Designing a minibinder for a bacterial hydrogenase maturation protease

The binder covers a mostly helical surface of this protease, where proline, leucine, valine and tyrosine side chains lie beside glutamates and polar loop residues. It is a 65-residue minibinder that faces the target with its second and third helices.

Target sequence: MIPNQEKNTQPSVLVIGYGNTLRSDDGVGQQVATLVEEWKLPYIRSYAVHQLTPELAAELATVQRAIFIDAYPESTTVQVYPLTDEVPETTNCLGHTSNPRSLLTLAKQVYGVAPAAWWVLIPAVNFDFGEQFSPTTQAAIAVALEKIKQLVSEF

Starting binder: EIDELMREFESLGSREDKIEFYNAAIRYFYRYRVEKLSKGPLSDDDKRYLDRFLRMLRRMRKALQ

Predicted structure:
Amino acid sequence: MIPNQEKNTQPSVLVIGYGNTLRSDDGVGQQVATLVEEWKLPYIRSYAVHQLTPELAAELATVQRAIFIDAYPESTTVQVYPLTDEVPETTNCLGHTSNPRSLLTLAKQVYGVAPAAWWVLIPAVNFDFGEQFSPTTQAAIAVALEKIKQLVSEF
Amino acid sequence: EIDELMREFESLGSREDKIEFYNAAIRYFYRYRVEKLSKGPLSDDDKRYLDRFLRMLRRMRKALQ
């Protein structure tokens, strides 16, 4: 019996980059998730998705760490926030809220567990129709990748 | 019932129809969850049903990639 998950069929880290790739900087979470997948690390599974959806909770319940990557218009630097499975009172979601805490709550309710999680927020300034990143957002991608590398290298 | 939903999803002819069906299934999932939580903590049967539904949604997402 081997408790070490590196030999199992499941990764120990789940990365989820989300956002609308047709709204310029709002697609940066998906781009960073795609770049993380290119690291080819077997203990990391990285998804690039348009939005957070409830079936992700089942996968969250199977990993030790989760990293959510999104665009963030309220800062000029990459921000990293630890997330807990504590439920905000406003989380009676109808599927429209792109909030990682709602997924962690769902995982806890259905499966009894949720991973340690972080929110990596990438500065974003342009949300017009388009697929090109602003210089601000483009420059932040490398910083975000370095922050994620630090988070996944811990155990 | 869940098997019937997956068969209906698979029978749809266009990607747009499949996406709308998937989104509708997500809305139904959340309504069902709210209804169950209004009656108290989720029972083991509730959790098992929600898990099966979430696995169905995962199959739909994978088919739409």
């Amino acid at each position: 019996m081997i408790p070490n998950q590196e030999k199992n069929t499941q990764p120990s880290v789940l990365v989820i980059g989300y956002g609308n790739t047709l709204r310029s900087d709002d697609g940066v979470g998906q781009q960073v998730a795609t770049l993380v997948e290119e690291w080819k690390l077997p203990y990391i599974r990285s998804y690039a998705v348009h939005q957070l959806t409830p079936e992700l909770a089942a996968e969250l319940a199977t990993v030790q760490r989760a990293i959510f990557i999104d665009a963030y218009p309220e800062s000029t630097t990459v921000q990293v926030y630890p997330l807990t499975d504590e439920v905000p009172e406003t989380t009676n979601c109808l599927g429209h809220t792109s909030n990682p805490r709602s997924l962690l709550t769902l995982a806890k309710q259905v499966y009894g567990v949720a991973p340690a999680a972080w929110w990596v927020l990438i500065p974003a300034v342009n949300f017009d129709f388009g697929e090109q990143f602003s210089p601000t957002t483009q420059a932040a991608i490398a910083v975000a990748l370095e922050k994620i590398k630090q988070l996944v290298s811990e155990f | 019932e869940i098997d019937e939903l997956m068969r209906e999803f698979e029978s749809l002819g266009s990607r747009e129809d499949k996406i709308e069906f998937y989104n509708a299934a997500i809305r139904y999932f959340y309504r069902y969850r709210v209804e169950k939580l209004s009656k108290g903590p989720l029972s083991d049967d509730d959790k098992r049903y929600l898990d099966r539904f979430l696995r169905m949604l995962r199959r739909m997402r994978k088919a739409l990639q």

Nothing here is measured in a lab: every structure and every outcome is a computed prediction. Mutations are always in the binder. Each mutant is built from and compared with the template, meaning the best design so far.

Problem: Rate Y22R+Y30W for predicted binding: helps, hurts, or neutral?

Solution: It helps, and this mutant becomes the template. On helix 2, Y30 meets only the target's P54, whereas W30 also reaches the G95 to S98 stretch, S102, L103 and L106, and hydrogen-bonds to S98. Nearby, R22 gives up the tyrosine's hydrogen bonds to target T53 and E55 and just grazes T53. The broad tryptophan ring plausibly covers more surface, but the two mutations share the credit.

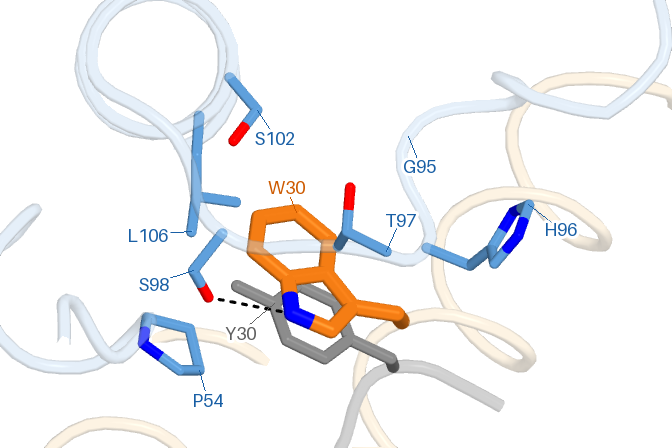
Y30W is shown with target P54, G95 to S98, S102 and L106, with the old side chain gray, the new one orange and target residues blue. Dashes in these pictures mark polar contacts in a single prediction; only those that persist from model to model count as bonds in the text.

Problem: Is R22Y+M60Q a predicted upgrade over the template?

Solution: No, it is a large downgrade, and the mutant cannot be placed reliably on the target. In the template, R22 only brushes target T53, and M60 on helix 3 has no lasting contact. The contacts do not explain the drop, and neither mutation can be singled out.

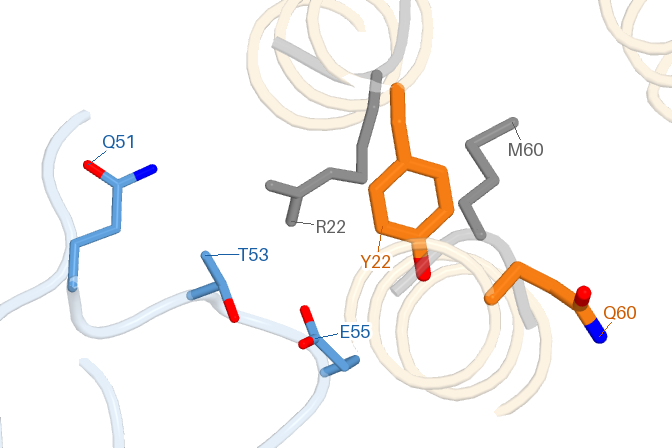
R22Y+M60Q is overlaid on the template's pose near target Q51, T53 and E55.

Problem: Describe how the R58K mutant is expected to bind compared with the template.

Solution: It is predicted to bind much as the template does, so R58 stays. The lysine on helix 3 still lies against target E55 but loses the arginine's salt bridge to E59, which suggests that this charge pair adds little.

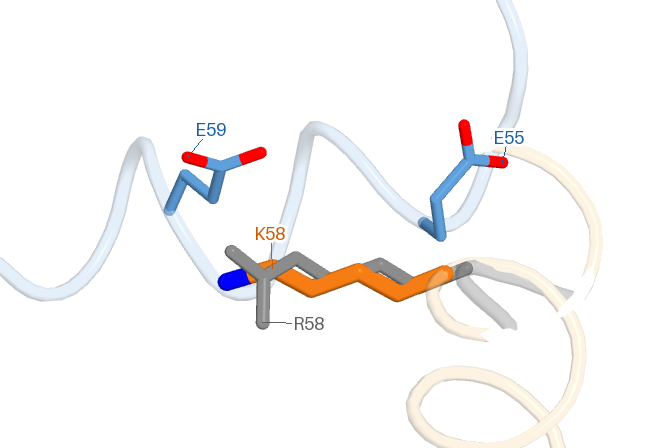
R58K is shown with target E55 and E59.

Problem: Would V34A+L37G count as affinity maturation in the prediction?

Solution: No, predicted affinity stays flat, and the template stands. Shrinking these helix 2 side chains removes V34's faint touch on target G95 and L37's contact with Q109. The binder's W30 also loses G95 and its hydrogen bond to S98. These contacts appear dispensable.

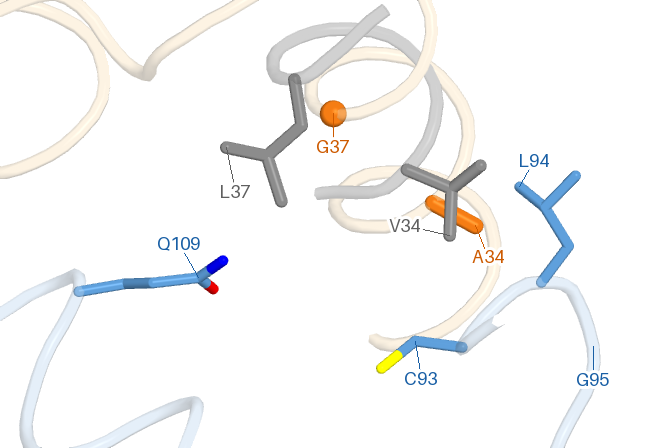
V34A+L37G is shown with target C93, L94, G95 and Q109.

Problem: Compared with the template, does W30V improve modelled binding?

Solution: No, modelled binding declines sharply, and no trustworthy docked arrangement emerges. W30 is retained. It spans the target from P54 to S98 and L106, and a short, branched valine probably leaves much of that hollow empty.

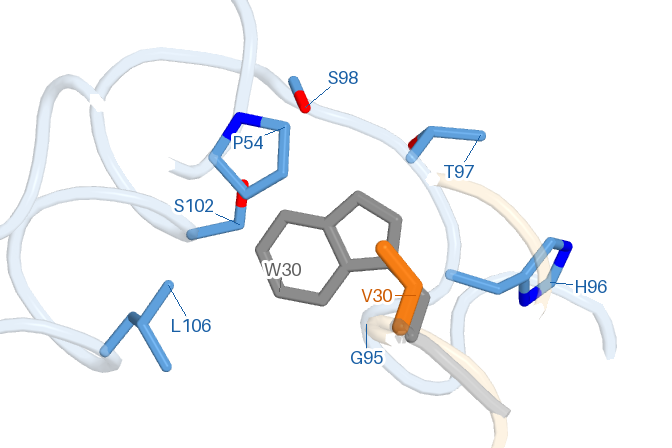
W30V is overlaid on the template's pose with target P54, G95 to S98, S102 and L106.

Problem: Rate K39E for predicted binding: helps, hurts, or neutral?

Solution: It is neutral and is not kept. Neither lysine nor glutamate at this helix 2 position holds a contact with the target, so the reversed charge presumably has little to act on.

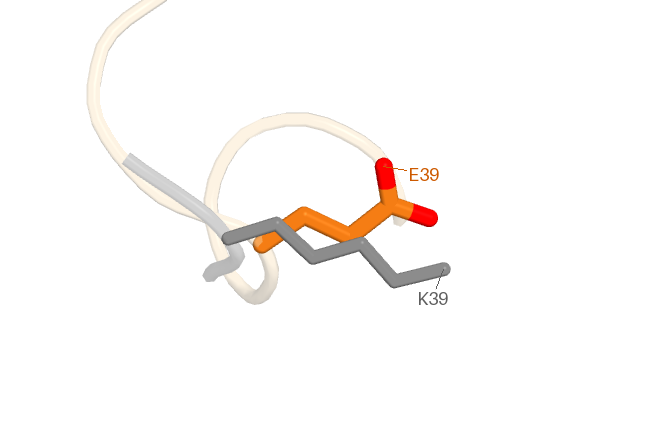
K39E is shown with no target residue close enough to draw.

Problem: Is R58V a predicted upgrade over the template?

Solution: No, it is a sideways move, and R58 remains. Valine keeps the contact with target E55 but cannot form a salt bridge with E59. Taken with the lysine result, this suggests that the position needs neither length nor positive charge.

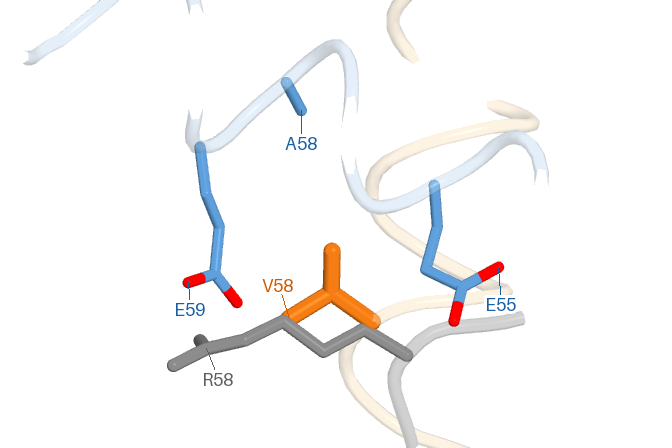
R58V is shown with target E55, A58 and E59.

Problem: Describe how the R33Y mutant is expected to bind compared with the template.

Solution: It is predicted to bind more tightly and becomes the template. On helix 2, R33 offers a hydrogen bond to target Q109, while Y33 rests against both L106 and Q109. The binder's L37 loses its own contact with Q109. A flat, largely nonpolar ring probably suits the exposed leucine better than a flexible, charged chain does.

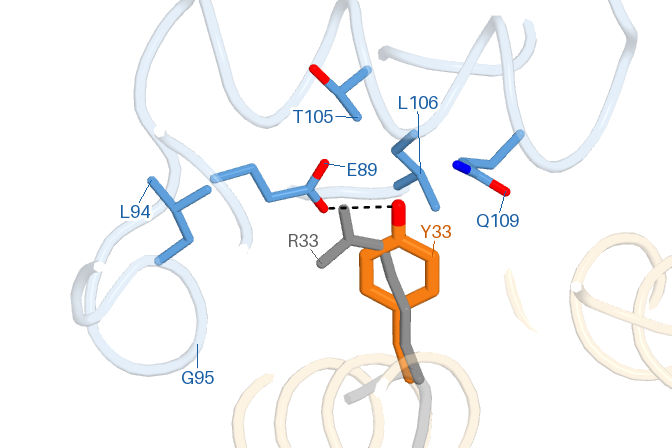
R33Y is shown with target E89, L94, G95, T105, L106 and Q109.

Problem: Would W30Y count as affinity maturation in the prediction?

Solution: No, predicted affinity is level, and W30 stays. Tyrosine keeps target P54 and picks up G95, but loses L103, L106 and the hydrogen bond to S98. Given the valine result, a large aromatic ring seems to matter more than those particular contacts, at least with Y33 present.

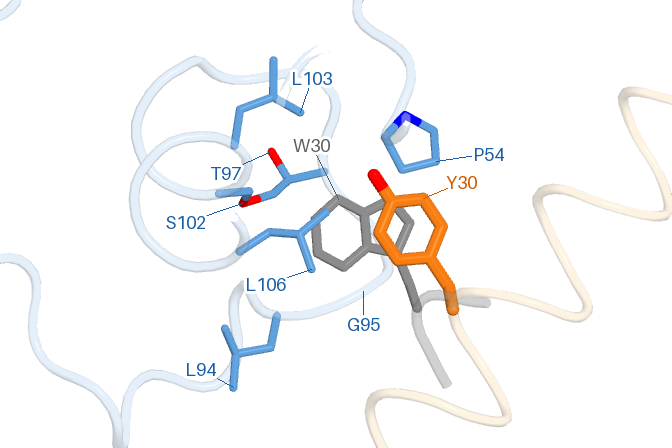
W30Y is shown with target P54, L94, G95, T97, S102, L103 and L106.

Problem: Compared with the template, does L57D improve modelled binding?

Solution: No, it falls steeply, and the prediction settles on no dependable complex. The template keeps L57, which lies against target E55 from helix 3. Aspartate would put one negative charge beside another, and it also favors helices less than leucine does. Either could account for the loss.

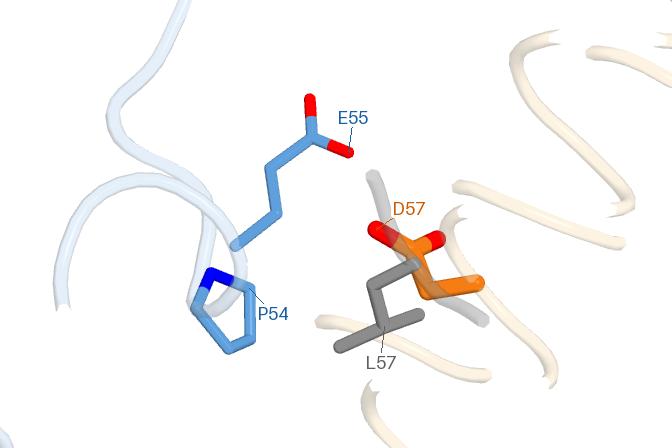
L57D is shown with target P54 and E55.

Problem: Rate V34N for predicted binding: helps, hurts, or neutral?

Solution: It is neutral, leaving the template as it is. In this template V34 has no persistent target contact, and asparagine gains none. The position seems peripheral enough to accept a polar group.

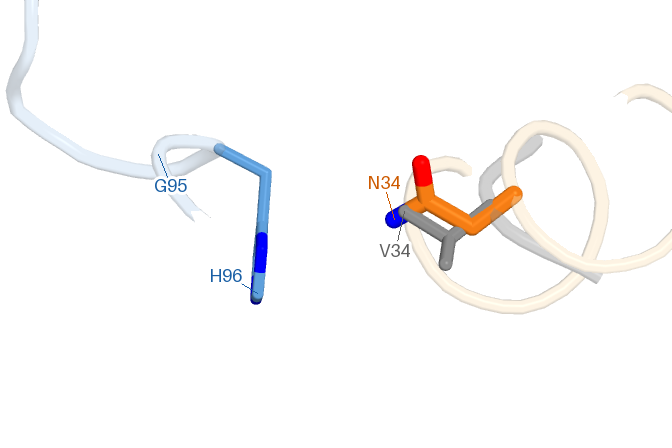
V34N is shown with target G95 and H96.

Problem: Is F29W+D51G a predicted upgrade over the template?

Solution: No, it is a major downgrade and is dropped. On helix 2, W29 meets target P54 and L106 just as F29 does. On helix 3, glycine loses D51's hydrogen bond to target Y111 and only skims V110 and Y111. The binder's W30 and L54 both lose L106, and W30 loses L103 too, although Y33 gains L94. Crowding by the larger ring, the missing hydrogen bond or a helix loosened by glycine could each contribute.

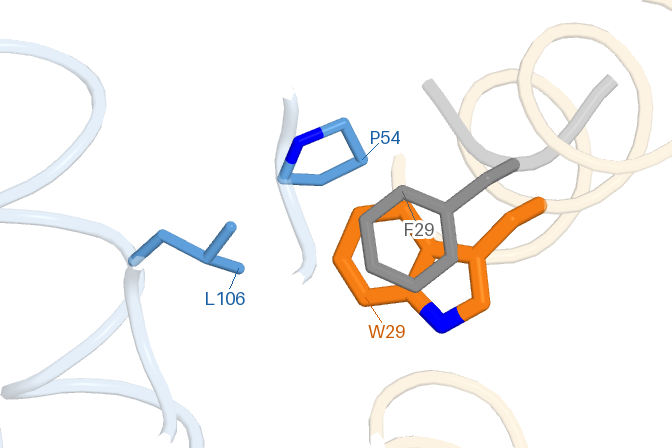
F29W is shown with target P54 and L106.

Problem: Describe how the L50M mutant is expected to bind compared with the template.

Solution: Predicted binding is about the same, so L50 stays. Methionine takes over the leucine's contact from helix 3 to target V110. Both are nonpolar and similar in size, which is apparently enough here.

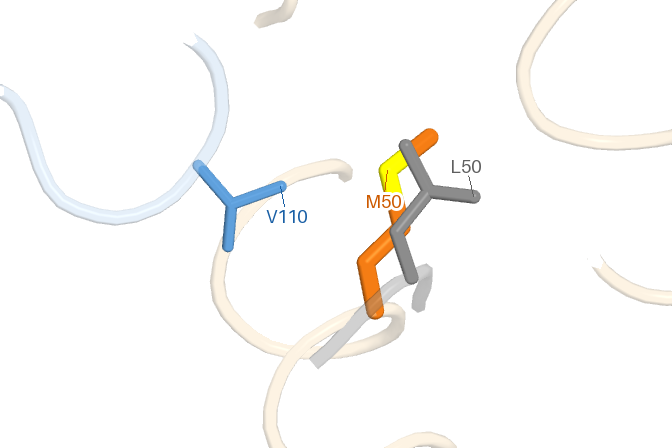
L50M is shown with target V110.

Problem: Would N23Q count as affinity maturation in the prediction?

Solution: No, predicted affinity holds steady, and N23 is kept. The longer amide on helix 2 turns a glancing contact with target Q51 into a hydrogen bond, while the binder's R58 loses its salt bridge to E59. An exposed hydrogen bond may gain little because water offers similar ones.

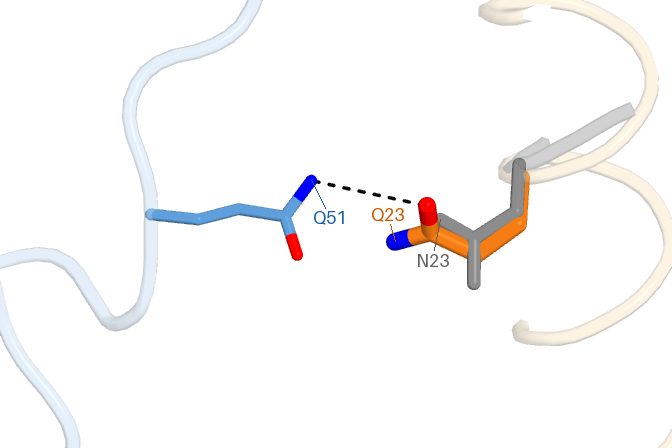
N23Q is shown with target Q51.

Problem: Compared with the template, does K47Y improve modelled binding?

Solution: No, modelled binding declines, and the template keeps K47. The lysine on helix 3 leans on target V110, and tyrosine touches both V110 and Q109. Elsewhere the binder's R61 loses its close packing with E55. These changes offer no clear explanation, but they show that an added contact need not help.

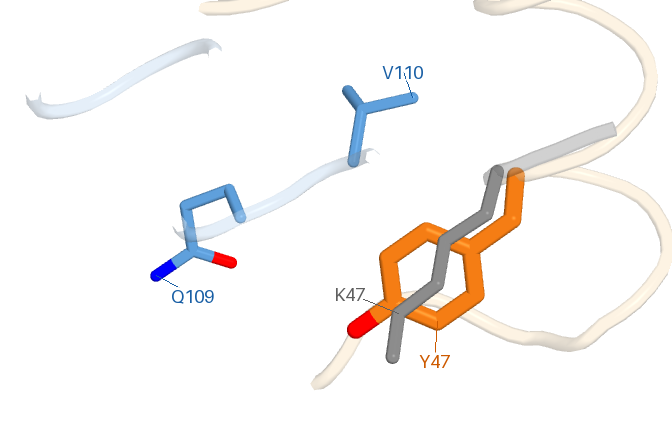
K47Y is shown with target Q109 and V110.

Problem: Rate W30F+L54S for predicted binding: helps, hurts, or neutral?

Solution: It hurts and is set aside. Of the tryptophan's partners, F30 retains only target P54. The binder's L54 on helix 3 touches target P54, E55, L106 and Y111, whereas serine reaches only E55. Since tyrosine is tolerated at position 30, the lost leucine is a reasonable suspect, but neither mutation is tested alone.

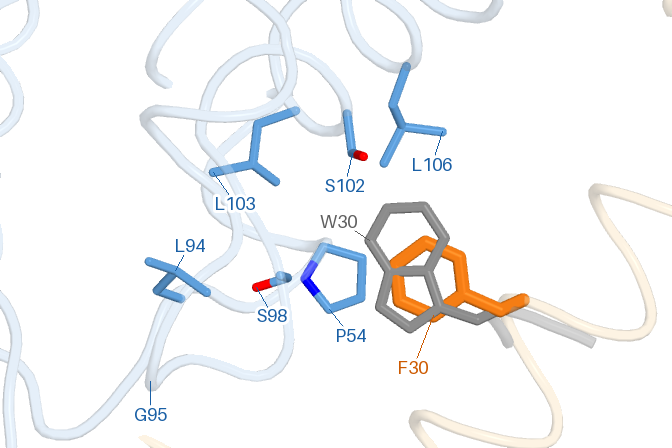
W30F is shown with target P54, L94, G95, S98, S102, L103 and L106.

Problem: Is Y33H a predicted upgrade over the template?

Solution: No, it is a downgrade, so Y33 stays. Histidine keeps target L106 but loses Q109, which the binder's L37 touches instead. The smaller, more polar ring probably covers this patch less well, in keeping with tyrosine's advantage over arginine.

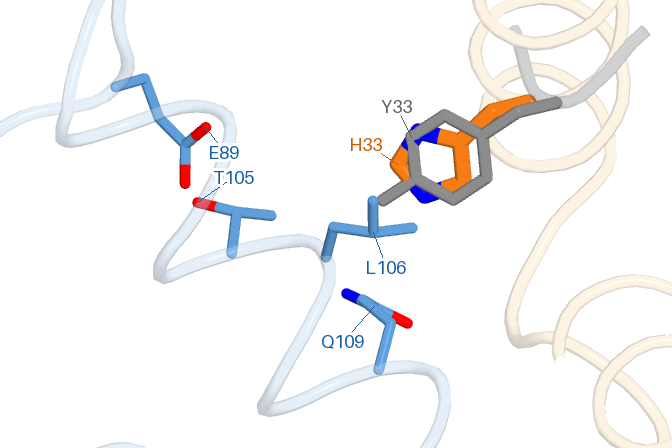
Y33H is shown with target E89, T105, L106 and Q109.

Problem: Describe how the N23D mutant is expected to bind compared with the template.

Solution: It is predicted to bind on a par with the template, which is unchanged. Aspartate, like asparagine, only grazes target Q51. The binder's V34 gains a contact with C93, and R22 loses a salt bridge that it makes to E55 in this template. As with glutamine, position 23 seems tolerant of polar substitutes.

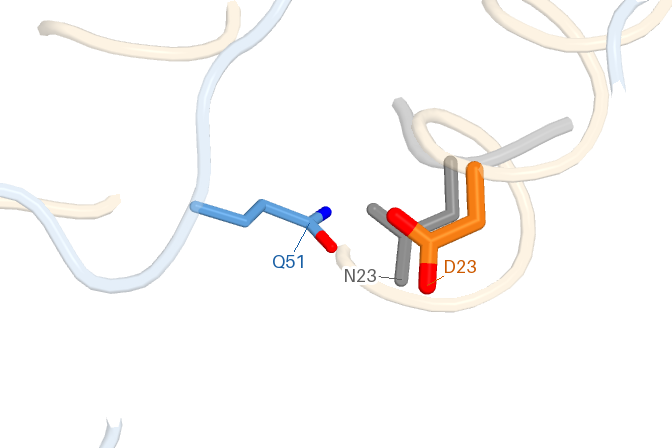
N23D is shown with target Q51.

The best design overall carries Y22R+Y30W+R33Y. It is predicted to bind far better than the starting binder, and its interface is modelled with confidence.

Final binder: EIDELMREFESLGSREDKIEFRNAAIRYFWRYYVEKLSKGPLSDDDKRYLDRFLRMLRRMRKALQ

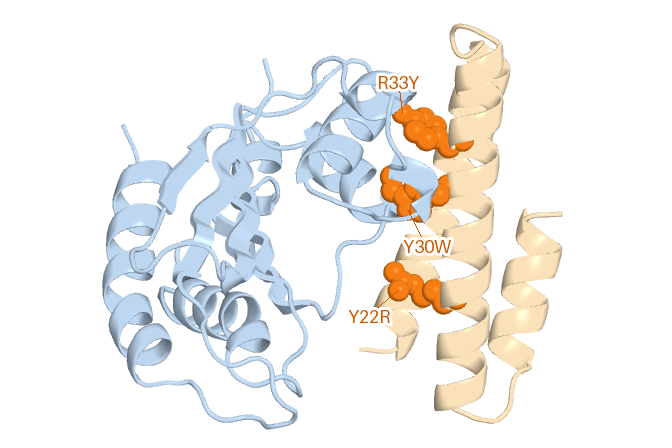
The final complex shows the target in pale blue, the binder in pale orange and the side chains that differ from the start as orange spheres.

The predictions favor a binder that covers the target's nonpolar patch around P54, L106, V110 and Y111. The clearest preferences are a large aromatic at binder position 30, either tryptophan or tyrosine, and tyrosine at 33 against target L106 and Q109. The binder's I26, F29 and L54 complete the cover over target P54, though their individual contributions are not isolated. Binder position 50 takes leucine or methionine against target V110, and 57 favors leucine over aspartate beside target E55.

Around this core, the favored design keeps K47 against target V110, D51 hydrogen-bonded to Y111, and R22 and R61 paired with E55. Binder positions 23, 34, 37, 39 and 58 tolerate the substitutions tried, with no predicted gain.

The predictions argue against valine at binder position 30, histidine or arginine at 33, tyrosine at 47 and aspartate at 57. They also disfavor R22Y+M60Q, F29W+D51G and W30F+L54S as pairs. On this surface, well-placed aromatic and nonpolar side chains appear to count for more than an extra polar contact at the rim.